Scientist: The target is the Next to BRCA1 central domain-containing protein from Caloramator quimbayensis: MSKLSQYNALINSDINEIIMHPNEINKIKIKVRNTGTMTWIPQKEKSINISYHILDRNGKTILRDGERTGLPYAIRTGEEALIDMKLKSPDTEGSYKIEIDMVHEGVTWFEQKGSKTLIINLEVKK

The starting nanobody, numbered sequentially, is: QVQLVETGGGLVQPGGSLRLSCTASGFTFSDDFMTWYRQAPGKQRELVAVIFIRDDIINYTDSVRGRFTISRDNTKNMVYLQMNSLKPEDTAVYYCNVGFRRSWGQGTQVTVSS

Backbone model:
Amino acid sequence: MSKLSQYNALINSDINEIIMHPNEINKIKIKVRNTGTMTWIPQKEKSINISYHILDRNGKTILRDGERTGLPYAIRTGEEALIDMKLKSPDTEGSYKIEIDMVHEGVTWFEQKGSKTLIINLEVKK
Amino acid sequence: QVQLVETGGGLVQPGGSLRLSCTASGFTFSDDFMTWYRQAPGKQRELVAVIFIRDDIINYTDSVRGRFTISRDNTKNMVYLQMNSLKPEDTAVYYCNVGFRRSWGQGTQVTVSS
Repeated sequence: MSKLSQYNALINSDINEIIMHPNEINKIKIKVRNTGTMTWIPQKEKSINISYHILDRNGKTILRDGERTGLPYAIRTGEEALIDMKLKSPDTEGSYKIEIDMVHEGVTWFEQKGSKTLIINLEVKK
Repeated sequence: QVQLVETGGGLVQPGGSLRLSCTASGFTFSDDFMTWYRQAPGKQRELVAVIFIRDDIINYTDSVRGRFTISRDNTKNMVYLQMNSLKPEDTAVYYCNVGFRRSWGQGTQVTVSS
């Protein structure tokens, strides 16, 4: 049973593969559009942020809570923002997947409400 | 000049159905999004449904999910809101909009009462 249809985002990037050194911090450009029914408001508590999970090559979650990146301004239904999302690579070389999603802190990830995520391949090597 | 006209409201008993229509003059519904809002007396205007044309994405506020359906007909330059299983709390003036347009039409009154 749907609880809140207000959580929906369209997440896109021109990048489908990233190569990083282990334990590196980078920023990648992600475009988000608010396709839900609730305005996303940047705030200190229970903010809506962009973040990610890190999956191994088999799709198993190895990091649930990636770096948080805040919104540059309030994003109403239909509005878009281009966000420089902070990404920290794993310590270990290998092939990974980054599953990018929006999160309402302390409430829900948007994917848990039926919002589609964006998956980008990540290669970590020296 | 863009004009949006809402029609199809009326008085209906609980459990009944209505189909609202939104017609446009001065432009064609195209590569943007369209919304239905409603405003009950003494309450703020709330978003009810949204359709994103290009991405084929449709979302509803929780109180109407499963009962209301937004749709469009580009050949007729129309957007619809099919309202089924109407409840007294659906009583409101209903407004359509396109994109980020800031002016509102007169809306169409929906009254659900025995």

Every structure here, and every gain, loss or tie in binding, is computed rather than measured.

In the first round, is the binder with asparagine in place of Val50 predicted to bind more strongly?

Colleague: No, it appears to bind far more weakly than the reference, our best design so far. Val50, in CDR2, rests against the target's Thr77, and with asparagine no reliable complex emerges. A polar amide probably suits that nonpolar contact poorly.

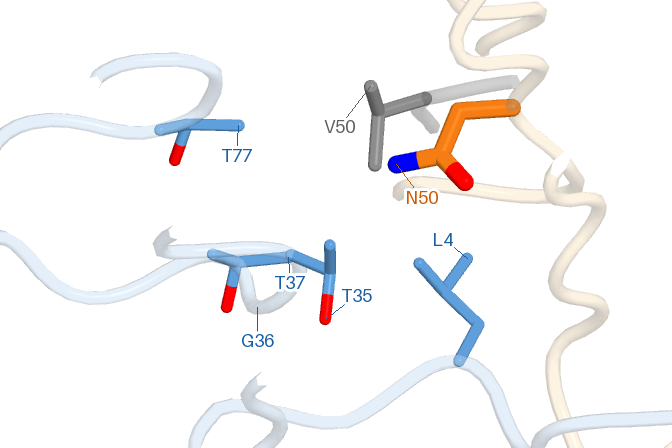
Asparagine in place of Val50 near Thr77, with the old side chain gray, the new orange and target residues blue. Dashes in these pictures mark polar contacts in a single prediction; the text goes by what most predictions agree on, which may be fewer bonds.

Scientist: Characterise the outcome of methionine in place of Phe52.

Colleague: Severely impaired binding is predicted. This CDR2 ring lies against the target's Arg33, Thr35, Thr77 and Gly78. Flexible methionine presumably cannot replace its broad, flat face, and the binder's placement becomes uncertain.

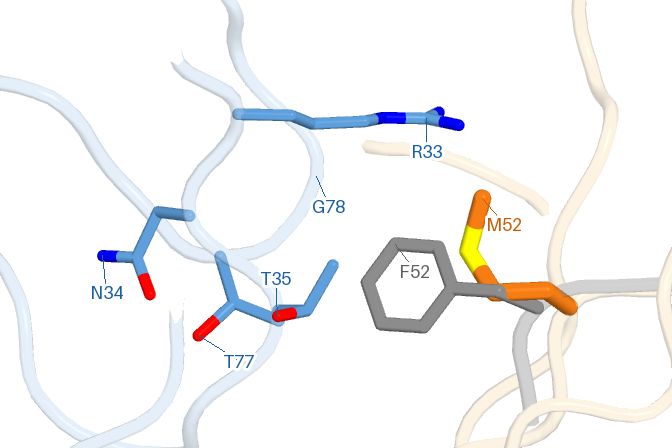
Methionine in place of Phe52, overlaid on the earlier pose near target Arg33, Thr35, Thr77 and Gly78.

Scientist: How would binding shift with serine in place of Asp55 and tyrosine in place of Phe100?

Colleague: It is expected to weaken. In the reference, CDR2's Asp55 touches the target's Leu10 and forms a salt bridge with its Arg33, while CDR3's Phe100 meets its Gly78 and Glu79. The variant has no dependable pose, and either the lost charge or the added hydroxyl on the ring could be responsible.

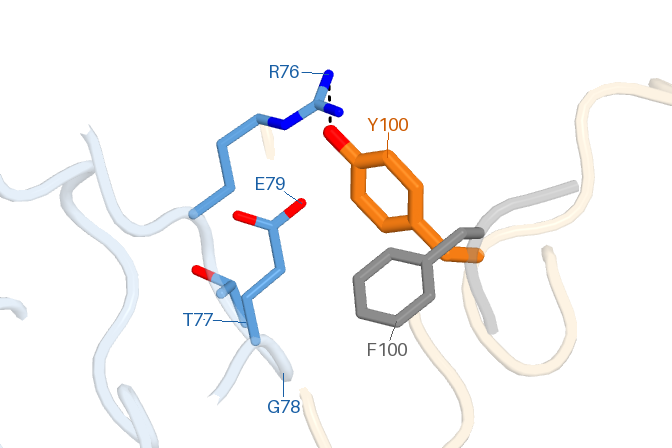
Tyrosine in place of Phe100, near target Gly78 and Glu79.

Scientist: Would I regret ordering leucine in place of both Met34 and Phe100?

Colleague: Not really; predicted binding is about unchanged. Position 34, in CDR1, makes no lasting target contact either way. Leu100 keeps the target's Glu79 but loses Gly78, suggesting a ring is dispensable there. We keep the starting design.

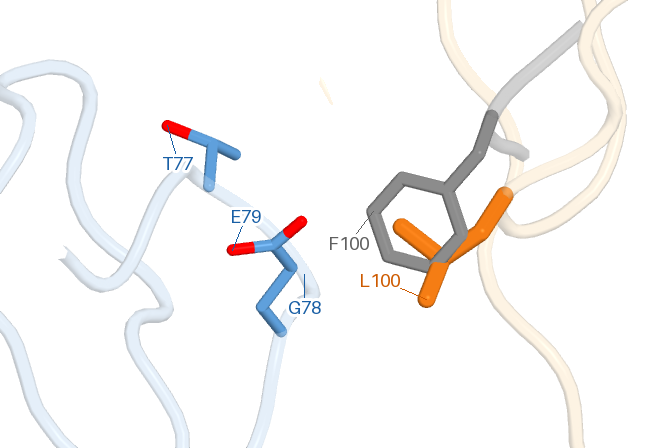
Leucine in place of Phe100, near target Gly78 and Glu79.

Scientist: Would leucine in place of Phe33 help or hurt?

Colleague: Help, greatly, in the prediction, and this becomes the reference. Phe33, in CDR1, sits against the target's Gly78, whereas leucine only grazes Thr77 and Gly78. Elsewhere, the binder's Asn59 trades target Asn8 for Thr37, and its Arg65 gains a hydrogen bond to the backbone of target Leu4. The binder may settle differently, but the local contacts don't explain the gain.

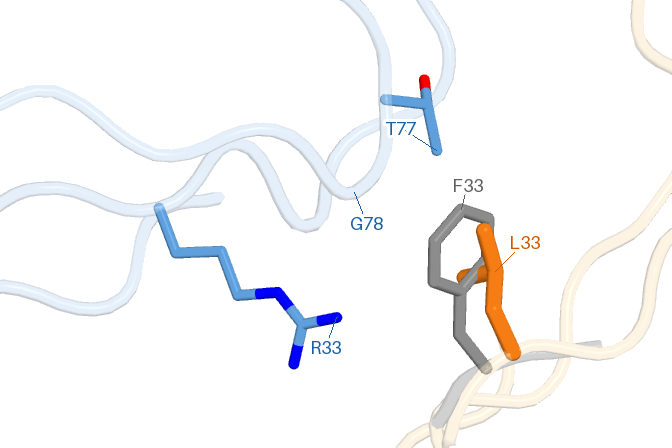
Leucine in place of Phe33, near target Thr77 and Gly78.

Scientist: True or false: serine in place of Asn59 would boost affinity.

Colleague: False; computed affinity stays about level, so the reference stands. This smaller CDR2 residue keeps the hydrogen bond to the target's Thr35 backbone, but exchanges Ser5 and Thr37 for Leu4 and Gly36. The binder's Ile58 and Tyr60 gain backbone hydrogen bonds with target Leu4, and Tyr60 with Gln6 too. However, binder Arg65 loses its bond to Leu4, and Phe100 leaves the target's Glu79. These changes may cancel.

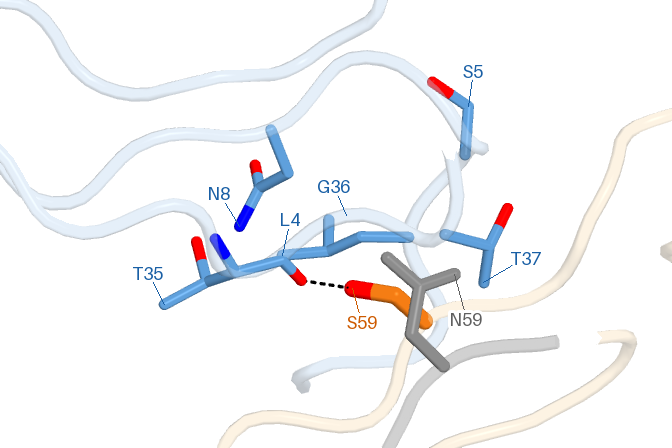
Serine in place of Asn59, near target Leu4, Thr35 and Gly36.

Scientist: Is a variant with arginine in place of Ile58 and serine in place of Asn59 predicted to bind more strongly?

Colleague: Yes, it appears to, and both mutations enter the reference. Ile58, in CDR2, only brushes the target's Leu4, while the long arginine reaches its Met1. The backbone pairing with Leu4 and Gln6 returns, again without Arg65's bond to Leu4, and the binder's Tyr60 now contacts target Lys3. Since serine alone ties, arginine seems to supply the gain, at least alongside serine, perhaps by securing the target's N-terminal segment.

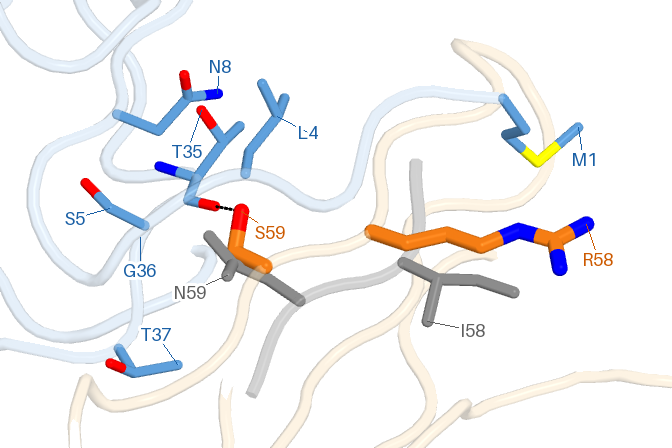
Arginine in place of Ile58 and serine in place of Asn59, near target Met1, Leu4 and Thr35.

Scientist: Characterise the outcome of leucine in place of Val50 with threonine in place of Arg58.

Colleague: Heavily impaired binding is predicted, with no trustworthy placement. Leucine might crowd the target's Thr77, and threonine might fall short of its Met1. This round cannot separate those effects.

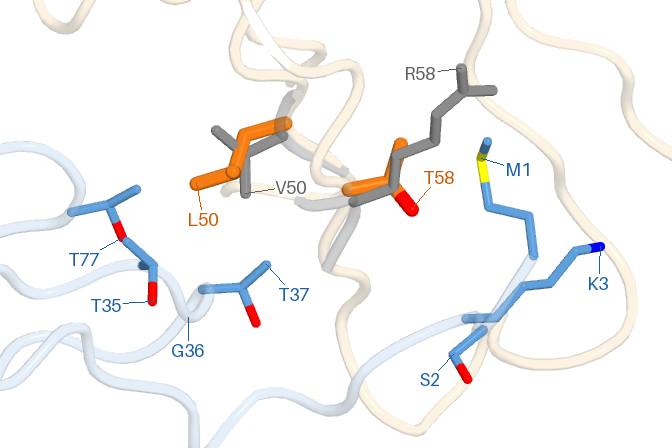
Leucine in place of Val50 and threonine in place of Arg58, overlaid on the earlier pose near target Thr77 and Met1.

Scientist: How would binding shift with leucine in place of Phe52?

Colleague: It is predicted to weaken sharply, leaving the pose unresolved. Like methionine, leucine is hydrophobic without being flat, so covering the target patch from Arg33 to Gly78 seems to take the right shape as well.

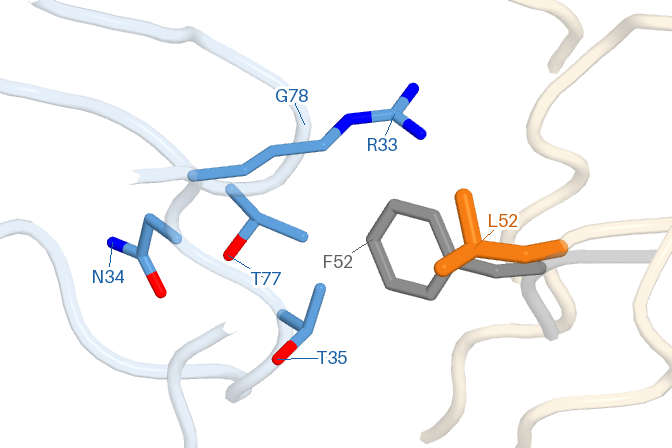
Leucine in place of Phe52, overlaid on the earlier pose near target Arg33, Thr35, Thr77 and Gly78.

Scientist: Would I regret lysine in place of Arg54?

Colleague: Not really; modelled binding is about the same. Neither side chain at this CDR2 position consistently reaches the target, and the positive charge is preserved. Arg54 stays.

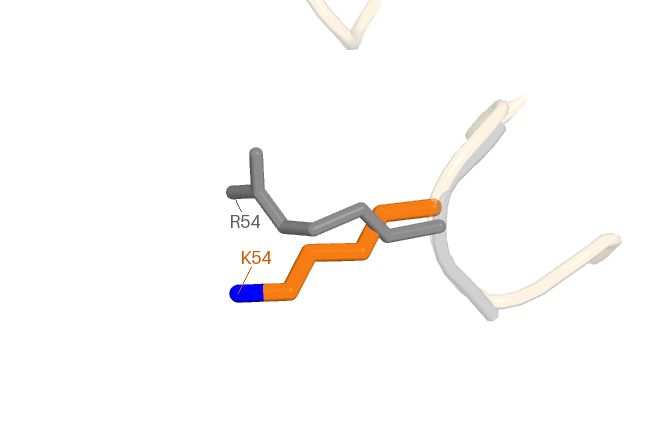
Lysine in place of Arg54, with no target residue close enough to draw.

Scientist: Would tryptophan in place of Phe52, with serine in place of Asp56, help or hurt?

Colleague: Hurt, badly, by prediction, and no convincing complex forms. The binder's Asp56, in CDR2, has no regular target contact, so I suspect tryptophan is too bulky for the space by the target's Thr35 and Thr77. Neither mutation is isolated, though.

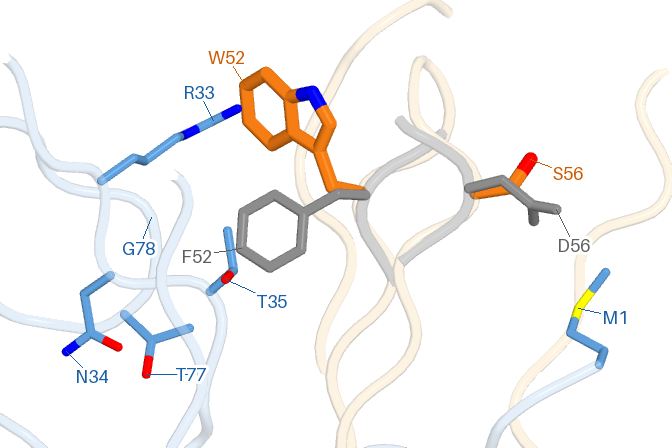
Tryptophan in place of Phe52 and serine in place of Asp56, overlaid on the earlier pose near target Arg33, Thr35 and Thr77.

Scientist: True or false: phenylalanine in place of Leu33 would boost affinity.

Colleague: True, predicted affinity rises, making this the reference. The restored ring settles against the target's Gly78. In the binder's framework, Thr61 gains hydrogen bonds to target Gln6 and Thr37, and Asp62 contacts Gln6. Leucine wins earlier, so the preference apparently depends on context, here Arg58 and Ser59.

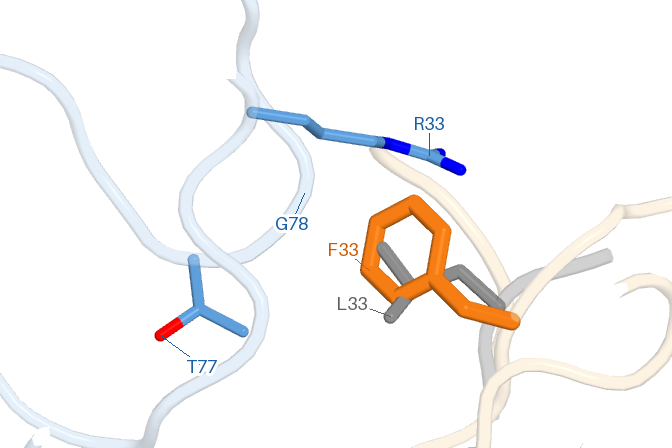
Phenylalanine in place of Leu33, near target Thr77 and Gly78.

Scientist: Is a variant with glycine in place of Phe52 and asparagine in place of Arg58 predicted to bind more strongly?

Colleague: No, it appears far weaker, and its position is unsettled. Glycine removes the ring altogether, and asparagine is probably too short for the target's Met1. Both could contribute.

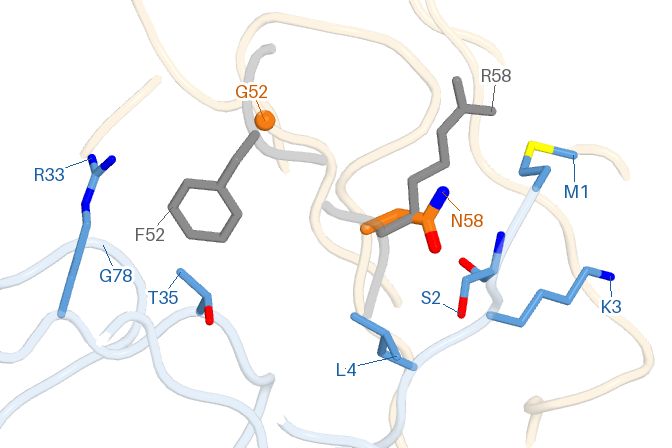
Glycine in place of Phe52 and asparagine in place of Arg58, overlaid on the earlier pose near target Met1, Arg33 and Thr35.

Scientist: Characterise the outcome of threonine in place of Val50.

Colleague: Greatly impaired binding is predicted, without a credible pose. Threonine nearly matches valine's shape but swaps a methyl for a hydroxyl. Together with the asparagine result, that suggests polarity is costly beside the target's Thr77.

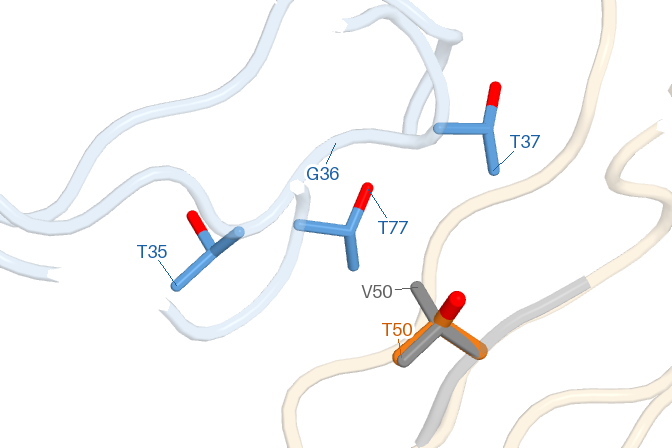
Threonine in place of Val50, overlaid on the earlier pose near target Thr37 and Thr77.

Scientist: How would binding shift with tyrosine in place of Phe52?

Colleague: It is expected to weaken steeply, with no clear binding mode. The ring remains, so the added hydroxyl may lack room or a partner among the target residues that phenylalanine touches.

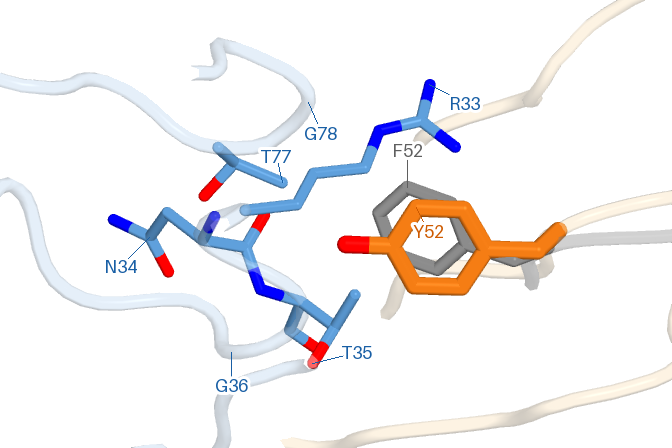
Tyrosine in place of Phe52, overlaid on the earlier pose near target Arg33, Thr35, Thr77 and Gly78.

Scientist: Would I regret arginine in place of Phe33?

Colleague: Probably; predicted binding gets much worse, and the binder cannot be placed reliably. Phenylalanine and leucine both offer the target's Gly78 a nonpolar surface. Arginine brings a charge that may be hard to bury, or be repelled by the target's nearby Arg33.

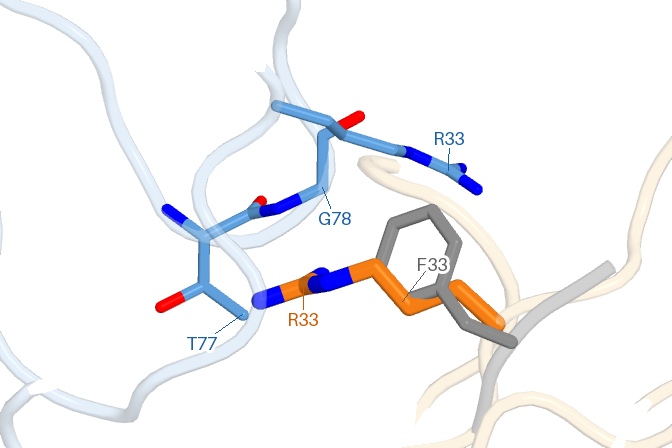
Arginine in place of Phe33, overlaid on the earlier pose near target Arg33 and Gly78.

Scientist: Would tyrosine in place of Asp55 help or hurt?

Colleague: Hurt, severely, in the prediction. Both residues touch the target's Leu10, and Asp55 no longer shows its salt bridge in this reference. The losses lie elsewhere: the binder's Arg58 and Ser59 release target Leu4, and its Tyr60 leaves Lys3. The bulky ring may nudge the binder away from that segment.

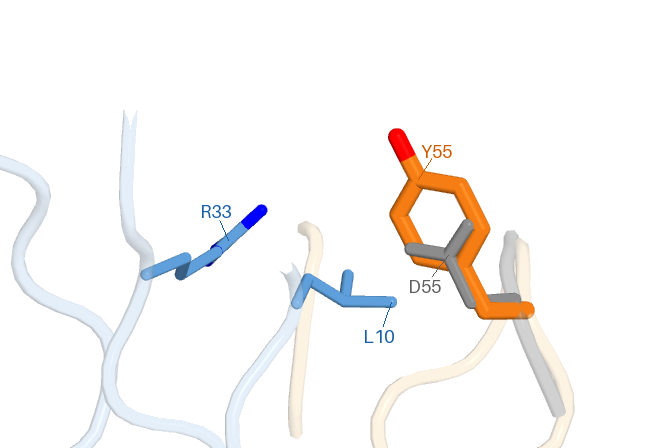
Tyrosine in place of Asp55, near target Leu10 and Arg33.

Scientist: Which design is best overall?

Colleague: The one from round twelve, with a confidently modelled interface and far better predicted binding than the start. It differs only by Arg58 and Ser59: QVQLVETGGGLVQPGGSLRLSCTASGFTFSDDFMTWYRQAPGKQRELVAVIFIRDDIRSYTDSVRGRFTISRDNTKNMVYLQMNSLKPEDTAVYYCNVGFRRSWGQGTQVTVSS

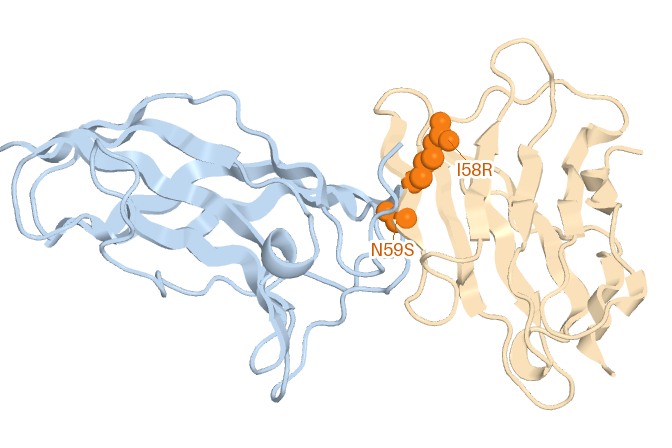
The final complex, with the target pale blue, the binder pale orange and the changed side chains as orange spheres.

Scientist: What does this target want from a binder?

Colleague: The predictions favor nonpolar side chains over the target's Thr35, Thr77 and Gly78: phenylalanine at binder position 52, valine at 50, and phenylalanine or leucine at 33, depending on context. They favor Arg58 with Ser59, where the binder's backbone pairs with the target's N-terminal segment, supported by framework residues including Tyr60 and Thr61. At the edges, binder Asp32 keeps a salt bridge to target Arg33, and Asp55 lies against target Leu10. Binder positions 34, 54 and 100 appear more tolerant, though only of the conservative hydrophobic or like-charged swaps seen here.

The predictions argue against replacing Phe52, even with another aromatic, and against polar groups at 50, arginine at 33 or a bulky ring at 55.